Engineer: The target is a glutaredoxin family protein from Bacillales: MENKKITVYFSDYCGHCANLKAWLTKKGVPFKAINTENPEVTKELKKRGVTAVPFTIIEDELTGEKDEIIGFNQKKFENICF

The starting antibody Fv, numbered sequentially along each chain, is: VH: QVQLQESGPGLVKPSETLSLTCTVSGFSIMFSHLHWVRQAPGKGLEWLGVIANLGETDYNTPFTSRLTISVDTSKNQFSLKLSSVTAADTAVYYCARGFAHYFAHWGQGTLVTVSS VL: EIVLTQSPDFQSVTPKEKVTITCRASQSVDSDLHWYQQKPDQSPKLLIKHASTLLSGIPSRFSGSGSGTDFTLTINSLEAEDAATYYCQQGEKKPLTFGQGTKLEIK

Predicted structure:
């Protein structure tokens, strides 16, 4: 788990996004945050079939394997991050 | 392979600034929280502070006025400066990579002695 | 600040015996409790994360349990190489803190 790169796509007006970012920060989990209010970011996510935020990509630094999570489910993040 | 290596002077005079560098490899500093931990001779481990991947710092309470942690992403380095040192700051200093507030990767440690 | 108190401070142990080390937190740390082994002149080595998750490459004779305030590290059949100082560490609340350590020796 300690070899994970975490990217969170978020919107400023998304309550679940704020909760996820606060939870990751409290838990000391590093992440990169990308604001979806940039139209090019939203366009990219639509091409991937992603229509909701928060959207999280978790990449294993060693293998390159990626997991994707739509929404904030704390138990699911605990299983992946802990 | 993930590696961290501390470097810096092993002897520092009282009242001066202790300055150490940690050089890292095998992981992205841009996706890591980077910590300093120290251990006085014969004593336990003491957390000093952290710099988050975007530059936000948090320091243990006794050190808030004396400690600076900084990062140079272009050199894959982060550093410690501890000002106004005394004999009580004599310790082995470790840099460590944090994830979820635990430390799976540590440097080898470097002894810094504060003495006249 | 969350204080972690380990027990015992020191234990002399015969090889192949079971060893139990406890860590008590001054307030709940949920499962954010981690165990390290440190041999003389070496860096700490993470053994167990989140109370009970064994790190890759750590022998299966090591195990951890507990949640909240009471935690245990167990070495099921002690080997000579296990002579070291063991530390618990909580990650629930800054400042991050360590227990005072438990030194194990071989009889």
């Amino acid at each position: 788990m300690e070899n994970k790169k975490i990217t969170v796509y978020f919107s400023d007006y998304c309550g679940h996004c704020a909760n996820l970012k606060a939870w990751l920060t409290k838990k000391g989990v590093p992440f990169k945050a990308i604001n979806t209010e940039n139209p090019e970011v939203t366009k990219e996510l639509k091409k991937r079939g992603v229509t909701a935020v928060p959207f999280t990509i978790i990449e294993d630094e060693l293998t390159g394997e990626k997991d994707e999570i739509i929404g904030f489910n704390q138990k699911k993040f605990e299983n992946i991050c802990f | 392979q993930v590696q961290l290596q501390e470097s810096g002077p092993g002897l520092v005079k009282p009242s001066e600034t202790l300055s150490l560098t940690c050089t890292v490899s095998g992981f992205s500093i841009m996706f890591s929280h980077l910590h300093w931990v120290r251990q006085a001779p014969g004593k336990g481990l003491e957390w000093l502070g952290v710099i988050a991947n975007l530059g936000e710092t948090d320091y243990n309470t006794p050190f808030t006025s004396r400690l600076t942690i900084s990062v140079d992403t272009s050199k894959n380095q982060f550093s410690l400066k501890l000002s106004s040192v005394t004999a009580a700051d004599t310790a082995v200093y470790y840099c460590a990579r944090g994830f979820a507030h635990y430390f799976a990767h540590w440097g080898q440690g470097t002894l810094v002695t504060v003495s006249s | 600040e969350i204080v972690l108190t380990q027990s015992p401070d020191f234990q002399s142990v015969t090889p192949k015996e079971k060893v139990t080390i406890t860590c008590r937190a001054s307030q709940s740390v949920d499962s954010d409790l981690h165990w390290y082994q440190q041999k003389p002149d070496q860096s700490p080595k993470l053994l167990i994360k989140h109370a009970s998750t064994l790190l890759s490459g750590i022998p299966s004779r090591f195990s951890g349990s507990g949640s909240g305030t009471d935690f245990t590290l167990t070495i099921n059949s002690l080997e000579a190489e296990d002579a070291a100082t063991y530390y618990c560490q909580q990650g629930e609340k800054k400042p991050l803190t360590f227990g005072q350590g438990t030194k194990l020796e071989i009889k």

Analyst: All structures and binding outcomes here are computed predictions, and none comes from an assay.

Engineer: What happens with heavy G98D and Y102F?

Analyst: The pair is predicted to be very harmful. In CDR-H3, heavy Tyr102 hydrogen-bonds to target Glu2, and phenylalanine lacks its hydroxyl. Heavy Gly98 lies at the edge of target Pro30, where a charged side chain may not fit. The candidate has no reliable modelled pose, so both explanations are inferences.

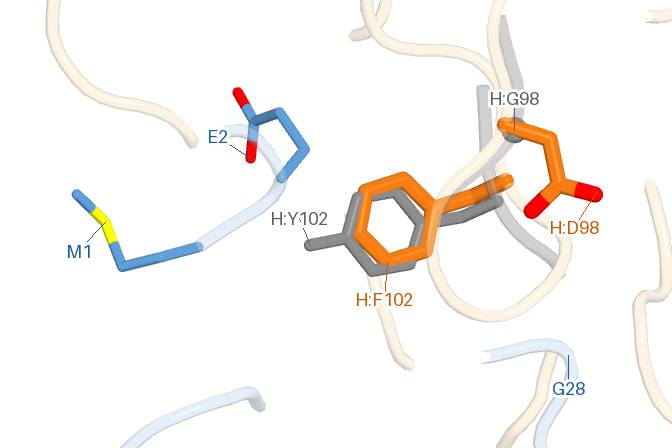
Heavy Y102F and G98D near target Met1, Glu2 and Gly28, with old side chains gray, new ones orange and target residues blue. Dashes in these pictures mark polar contacts in a single prediction; only those that persist from model to model count as bonds in the text.

Engineer: How about heavy H33Y with F99N?

Analyst: These are also predicted to be very harmful, and the antibody cannot be placed with confidence. Heavy His33 rests against target Gly28 and Pro30, while heavy Phe99 spreads across target Met1, Glu2, Lys4, Val29 and Pro30. A small, polar asparagine probably cannot cover that surface, and tyrosine may crowd the histidine's site.

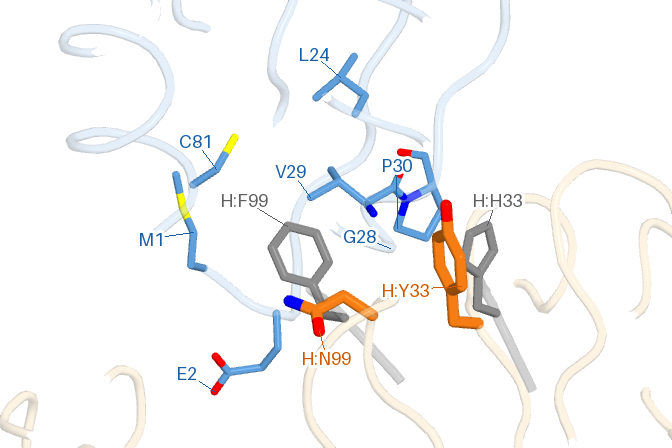
Heavy F99N and H33Y, laid onto the earlier design's pose, near target Gly28, Val29 and Pro30.

Engineer: And heavy H33I, F99R and H101G?

Analyst: Severe harm is predicted. Besides replacing the rings at heavy positions 33 and 99, this removes heavy His101, which lies against target Lys27 and Gly28. No dependable pose emerges, plausibly because the new side chains cannot reproduce that flat packing around the target loop.

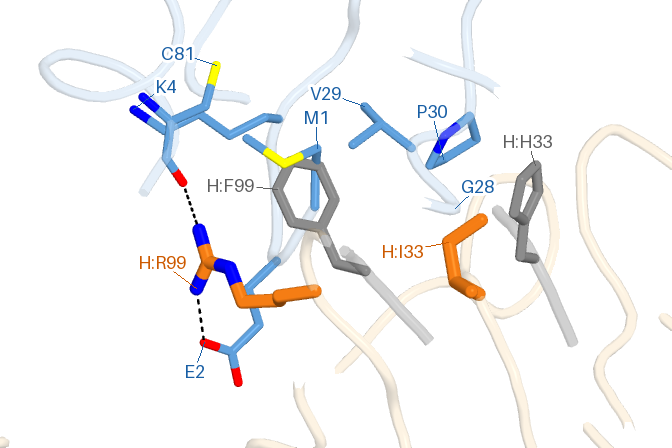
Heavy F99R and H33I beside target Lys4, Gly28, Val29 and Pro30.

Engineer: What do heavy F27R, heavy Y102H and light H50W do?

Analyst: They are predicted to be very harmful. Heavy Phe27 only grazes target Glu61, but heavy Tyr102 bonds to target Glu2 and light His50 leans on target Phe82. Histidine may fall short of the glutamate, or tryptophan may be too bulky, but there is no trustworthy pose to decide.

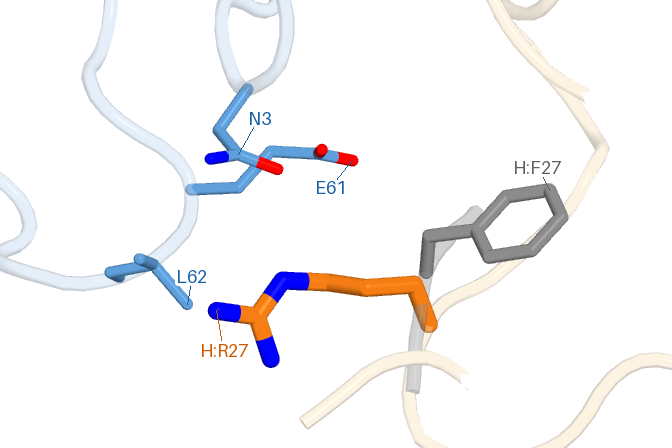
Heavy F27R, laid onto the earlier design's pose, near target Asn3, Glu61 and Leu62.

Engineer: Suppose the mutations are heavy S28D, F99R and H101R.

Analyst: That candidate is predicted to be highly harmful, so the start remains the best design so far. Heavy Ser28 hardly reaches target Glu61, whereas heavy Phe99 and His101 cover the target from Lys27 to Pro30. Flexible, positive arginines may suit that lysine-flanked patch poorly, although the pose is too uncertain to show new contacts.

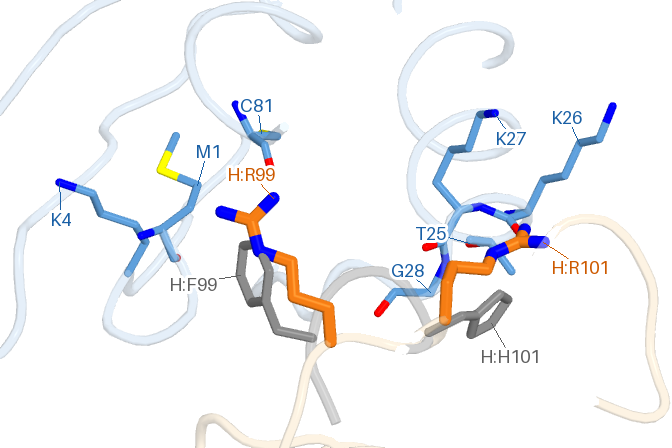
Heavy F99R and H101R, laid onto the earlier design's pose, near target Lys4, Lys26, Lys27 and Gly28.

Engineer: What about heavy R97P, heavy Y102K and light K49S?

Analyst: This combination is predicted to be helpful and becomes the best design so far. Heavy Pro97 gives up arginine's hydrogen bond to target Asn3 and salt bridge to Glu61, and light Ser49 loses the bridge to target Glu2. Heavy Lys102 merely brushes target Glu2 and Cys81, without tyrosine's hydrogen bond. These contacts do not explain the gain, though a positive charge at heavy 102 may suit the nearby glutamate.

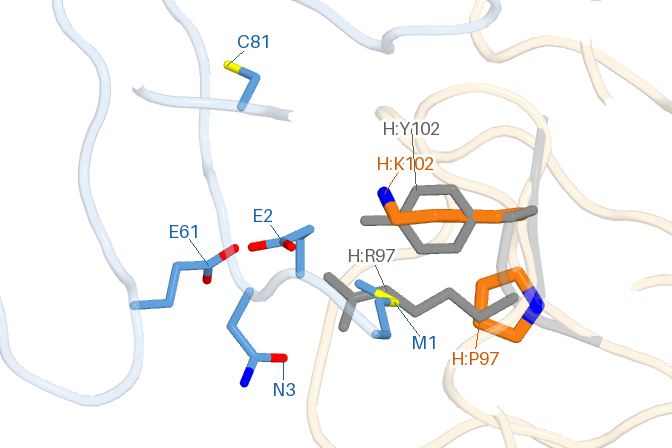
Heavy Y102K and R97P with target Glu2, Asn3, Glu61 and Cys81.

Engineer: From that design, what follows from heavy S32T and light S49K?

Analyst: They are predicted to be helpful, and both carry forward. Heavy Thr32 skims target Pro30 just as serine does. Light Ser49 has no lasting contact, while the restored lysine lies against target Glu2, forms a salt bridge with it and hydrogen-bonds to the backbone of target Phe82. That suggests a source for the gain, but neither mutation appears alone.

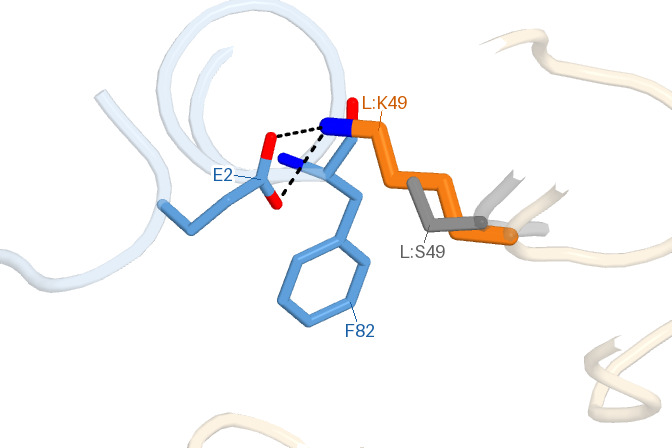
Light S49K beside target Glu2 and Phe82.

Engineer: And adding heavy S28D, P97R and K102R?

Analyst: The set is predicted to be helpful, giving a new best design so far. Heavy Arg97 packs against target Asn3 and regains the Glu61 salt bridge. Where lysine scarcely reaches target Glu2, heavy Arg102 packs against it, bridges to it and hydrogen-bonds to the target Cys81 backbone. Arginine's broad guanidinium group plausibly lets it serve both partners. Heavy Asp28 stays marginal to target Glu61, and light Lys49 loses its packing on Glu2 but keeps the bridge. The credit belongs to the mutations jointly.

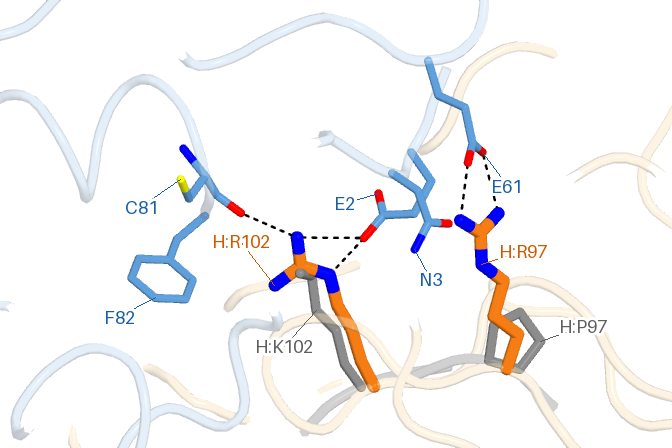
Heavy K102R and P97R with target Glu2, Asn3, Glu61 and Cys81.

Engineer: How do heavy T32N, heavy H101W and light K49Y fare?

Analyst: They are predicted to be harmful and are not kept. Heavy Trp101 retains histidine's packing on target Lys27 and Gly28 and adds a hydrogen bond to the Lys26 backbone, while heavy Asn32 still only grazes target Pro30. However, light Tyr49 trades the target Glu2 salt bridge for contact with Met1, and heavy Phe99 leaves target Asn3. The lost charge pairing may outweigh the added bond.

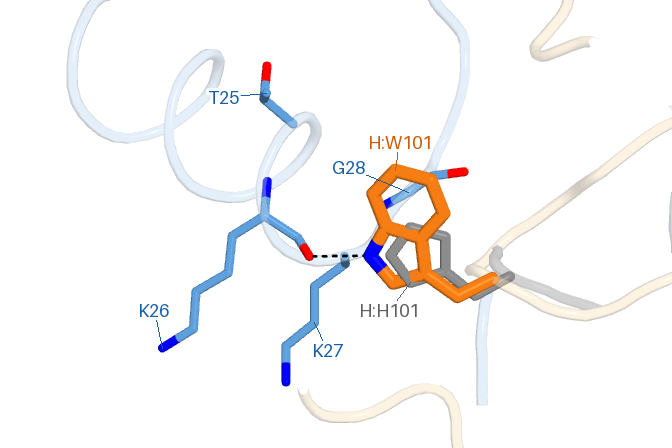
Heavy H101W near target Lys26, Lys27 and Gly28.

Engineer: What if heavy H101W comes with heavy T32I and R102N instead?

Analyst: The prediction is again harmful. Heavy Trp101 makes the same backbone bond, and heavy Ile32 remains peripheral. Short, neutral heavy Asn102 loses arginine's hold on target Glu2 and Cys81, and light Asp32 loses its salt bridge to target Lys27. Packing on target Ile6 and Asn3 also diminishes, though heavy Phe27 now meets target Lys5 and Glu61. The missing salt bridges are a likely cost.

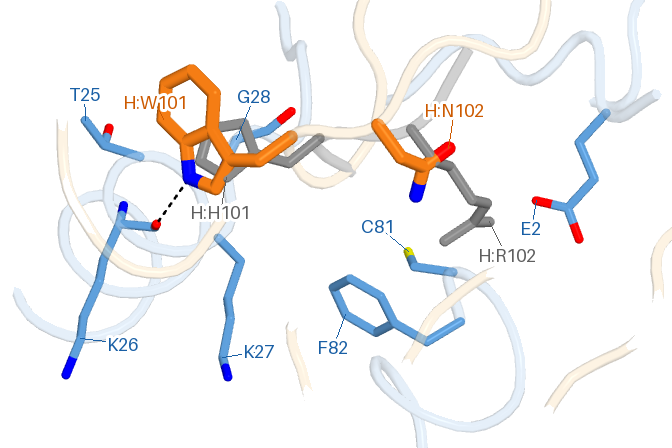
Heavy H101W and R102N with target Glu2, Lys26, Lys27 and Cys81.

Engineer: What comes of heavy F27H, H33L and A100Q?

Analyst: Together they are predicted to be very harmful. Heavy His27 gains a hydrogen bond to target Glu61, heavy Leu33 adds target Val29 to its packing, and heavy Gln100 keeps alanine's backbone bond to target Gly28 and contact with Phe82. But the pose moves. Heavy Asp28 and Met30 engage target Lys32, while heavy Arg97 leaves target Asn3 and Glu61 for the Glu2 backbone. The new contacts apparently cannot offset that rearrangement.

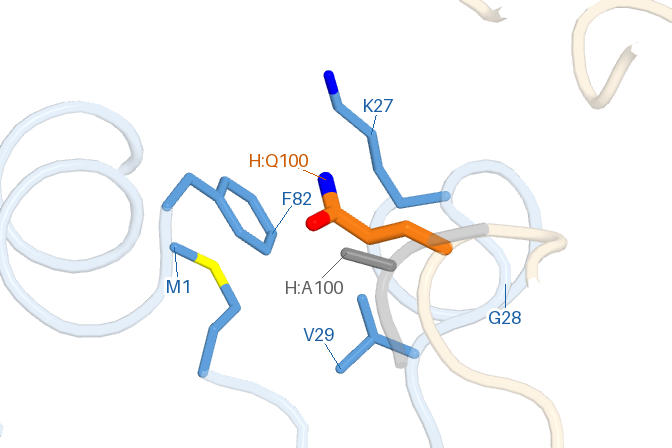
Heavy A100Q beside target Gly28, Val29 and Phe82.

Engineer: And heavy F31L, heavy F99Y and light S56D?

Analyst: This candidate is predicted to be harmful. Heavy Leu31 keeps target Lys32 but exchanges Lys5 and Ile6 for target Phe31. Heavy Tyr99 also loses target Ile6, and hydrogen-bonds to the Cys81 backbone, while heavy Arg102 loses its bond there. Light His50 parts from target Phe82, and light Asp56 makes no stable contact. Despite new contacts from heavy His33 and Leu54, poorer hydrophobic packing may explain the decline.

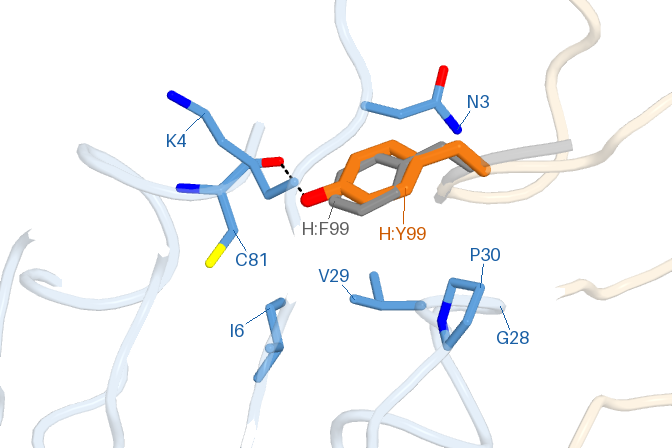
Heavy F99Y among target Lys4, Ile6, Val29, Pro30 and Cys81.

Engineer: What about pairing heavy F31L with heavy H101D?

Analyst: That pairing is predicted to be very harmful. Heavy Leu31 again swaps target Ile6 for target Phe31, this time keeping Lys5. Heavy Asp101 loses histidine's packing on target Lys27 and Gly28 and forms no salt bridge with the nearby lysines, although heavy His33 gains a bond to the Gly28 backbone. This suggests that covering the surface matters more at heavy 101 than offering an opposite charge.

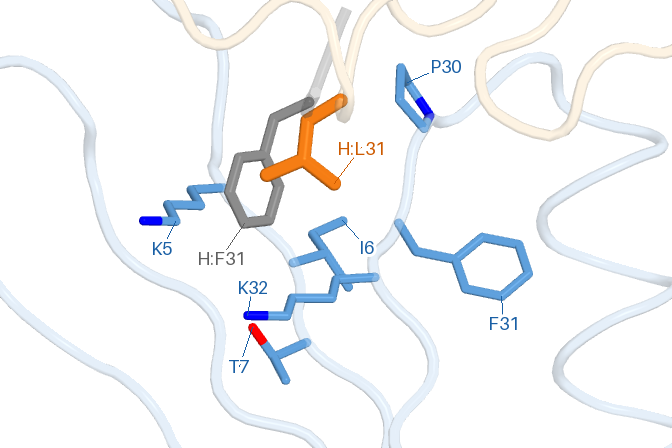
Heavy F31L near target Lys5, Ile6, Phe31 and Lys32.

Engineer: How does a candidate with heavy D28R, heavy R97L and light D32G compare?

Analyst: Its mutations are predicted to do great harm. None of the new residues holds a contact with the target. Heavy Leu97 forfeits target Asn3 and the Glu61 bridge, and light Gly32 forfeits the bridge to target Lys27. Heavy Phe27 and His105 pick up target Asn3, but that seemingly cannot replace charge pairing on both sides of the site.

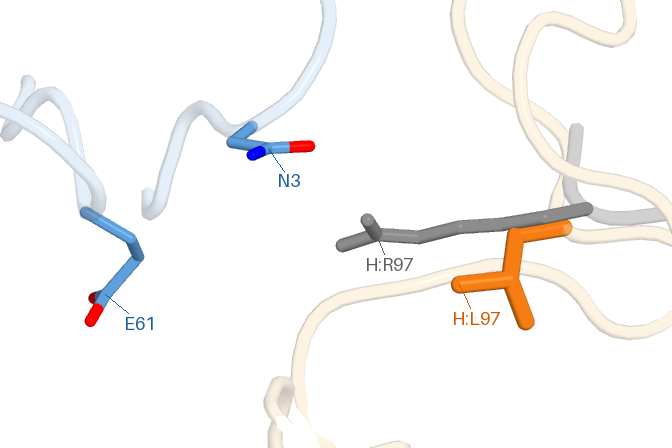
Heavy R97L beside target Asn3 and Glu61.

Engineer: What is the effect of heavy N53V and G98Q?

Analyst: The predicted effect is very harmful, with no credible pose. In CDR-H2, heavy Asn53 hydrogen-bonds to the backbone of target Phe31, which valine's side chain cannot do. Heavy Gly98 has only glancing contact with target Asn3 and Pro30, but as with G98D, a side chain there may disturb the shape of CDR-H3.

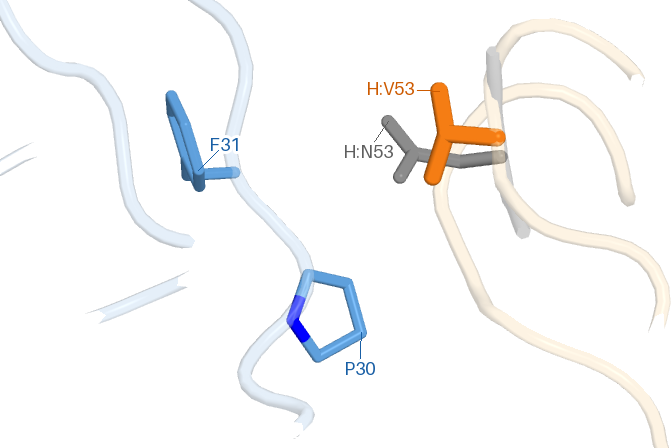
Heavy N53V, laid onto the earlier design's pose, near target Pro30 and Phe31.

Engineer: And heavy A100D with H101Y?

Analyst: These are predicted to be strongly harmful. Heavy Asp100 keeps the backbone bond to target Gly28 and contact with Phe82, and heavy Tyr101 still covers target Lys27 and Gly28, so their own contacts explain little. Nearby, heavy Arg97 and Phe99 lose packing on target Asn3, and Phe99 trades target Cys81 for Phe82. Placing a carboxylate against that hydrophobic ring may be costly.

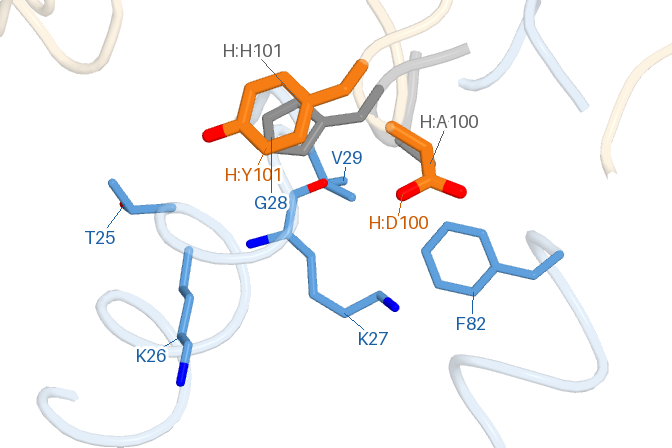
Heavy A100D and H101Y with target Lys27, Gly28 and Phe82.

Engineer: What do heavy F27M, R102S and A104G bring?

Analyst: They are predicted to be very harmful. Heavy Met27 moves into contact with target Glu61, but heavy Ser102 loses target Glu2 and Cys81, and heavy Gly104 lacks the methyl group that rests on Glu2. Heavy Arg97 and Phe99 switch from target Asn3 to Glu2, and heavy His101 leaves target Lys27. The smaller side chains probably leave the glutamate poorly matched.

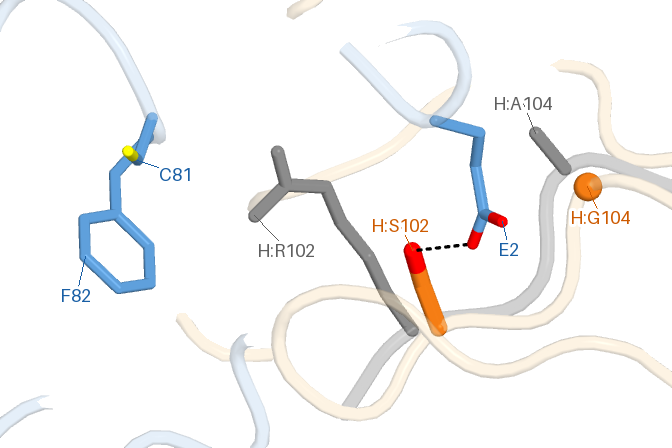
Heavy R102S and A104G near target Glu2, Cys81 and Phe82.

Engineer: How about heavy F99P, A100D and H101Y?

Analyst: Severe harm is predicted here too, and no pose is convincing. On top of the earlier unfavorable pair, proline removes the heavy Phe99 ring that spans target Asn3, Lys4, Ile6, Val29, Pro30 and Cys81. It also restricts the backbone, possibly upsetting the bond between heavy position 100 and target Gly28.

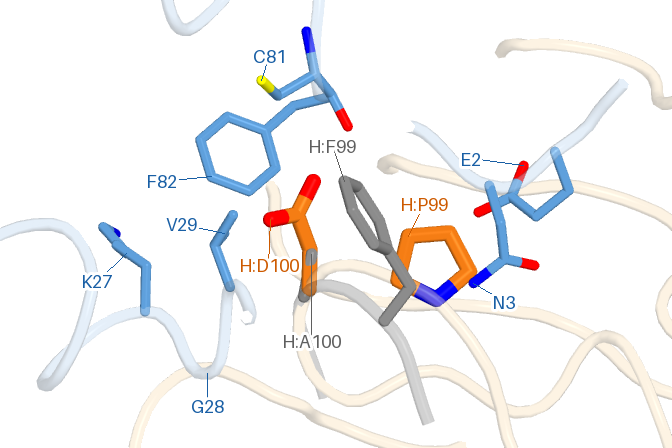
Heavy F99P and A100D, laid onto the earlier design's pose, near target Asn3, Gly28, Val29, Cys81 and Phe82.

Engineer: Which design is best overall?

Analyst: It is the candidate formed by adding heavy S28D, P97R and K102R, and it is predicted to bind far better than the start. Because heavy Arg97 and light Lys49 are restored, its net mutations are heavy S28D, S32T and Y102R. Its sequence is: VH: QVQLQESGPGLVKPSETLSLTCTVSGFDIMFTHLHWVRQAPGKGLEWLGVIANLGETDYNTPFTSRLTISVDTSKNQFSLKLSSVTAADTAVYYCARGFAHRFAHWGQGTLVTVSS VL: EIVLTQSPDFQSVTPKEKVTITCRASQSVDSDLHWYQQKPDQSPKLLIKHASTLLSGIPSRFSGSGSGTDFTLTINSLEAEDAATYYCQQGEKKPLTFGQGTKLEIK

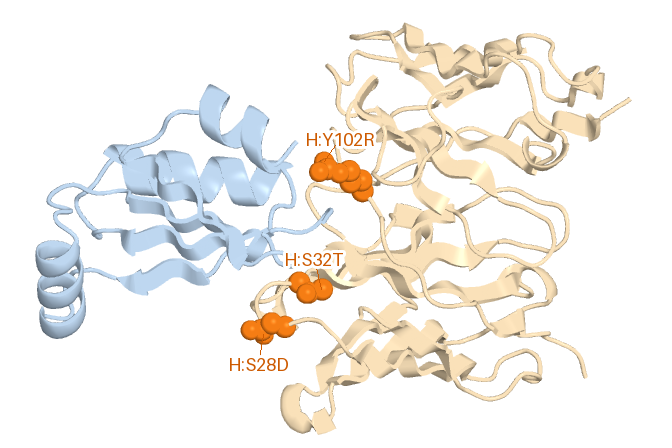
The whole final complex, with the target pale blue, the binder pale orange and side chains that differ from the start as orange spheres.

Engineer: What does this target want from a binder?

Analyst: The predictions favor ring side chains around target Lys27 to Pro30, with heavy Phe99 at the center and heavy His33 and His101 alongside. Heavy Phe31 covers target Lys5, Ile6 and Lys32, while light His50 and the small heavy Ala100 meet target Phe82. Heavy Ala100 and Asn53 hydrogen-bond to the target backbone at Gly28 and Phe31, respectively.

Around that core, they favor complementary charges: heavy Arg102 and light Lys49 for target Glu2, heavy Arg97 for target Glu61, and light Asp32 and Glu92 for target Lys27. One candidate improves without heavy Arg97 and light Lys49, so not every bridge appears essential.

They disfavor candidates that replace heavy Gly98 or Phe99, put aspartate at heavy 100 or 101, or leave a short, neutral side chain at heavy 102. Since the mutations come in groups, each preference for a single position is an inference.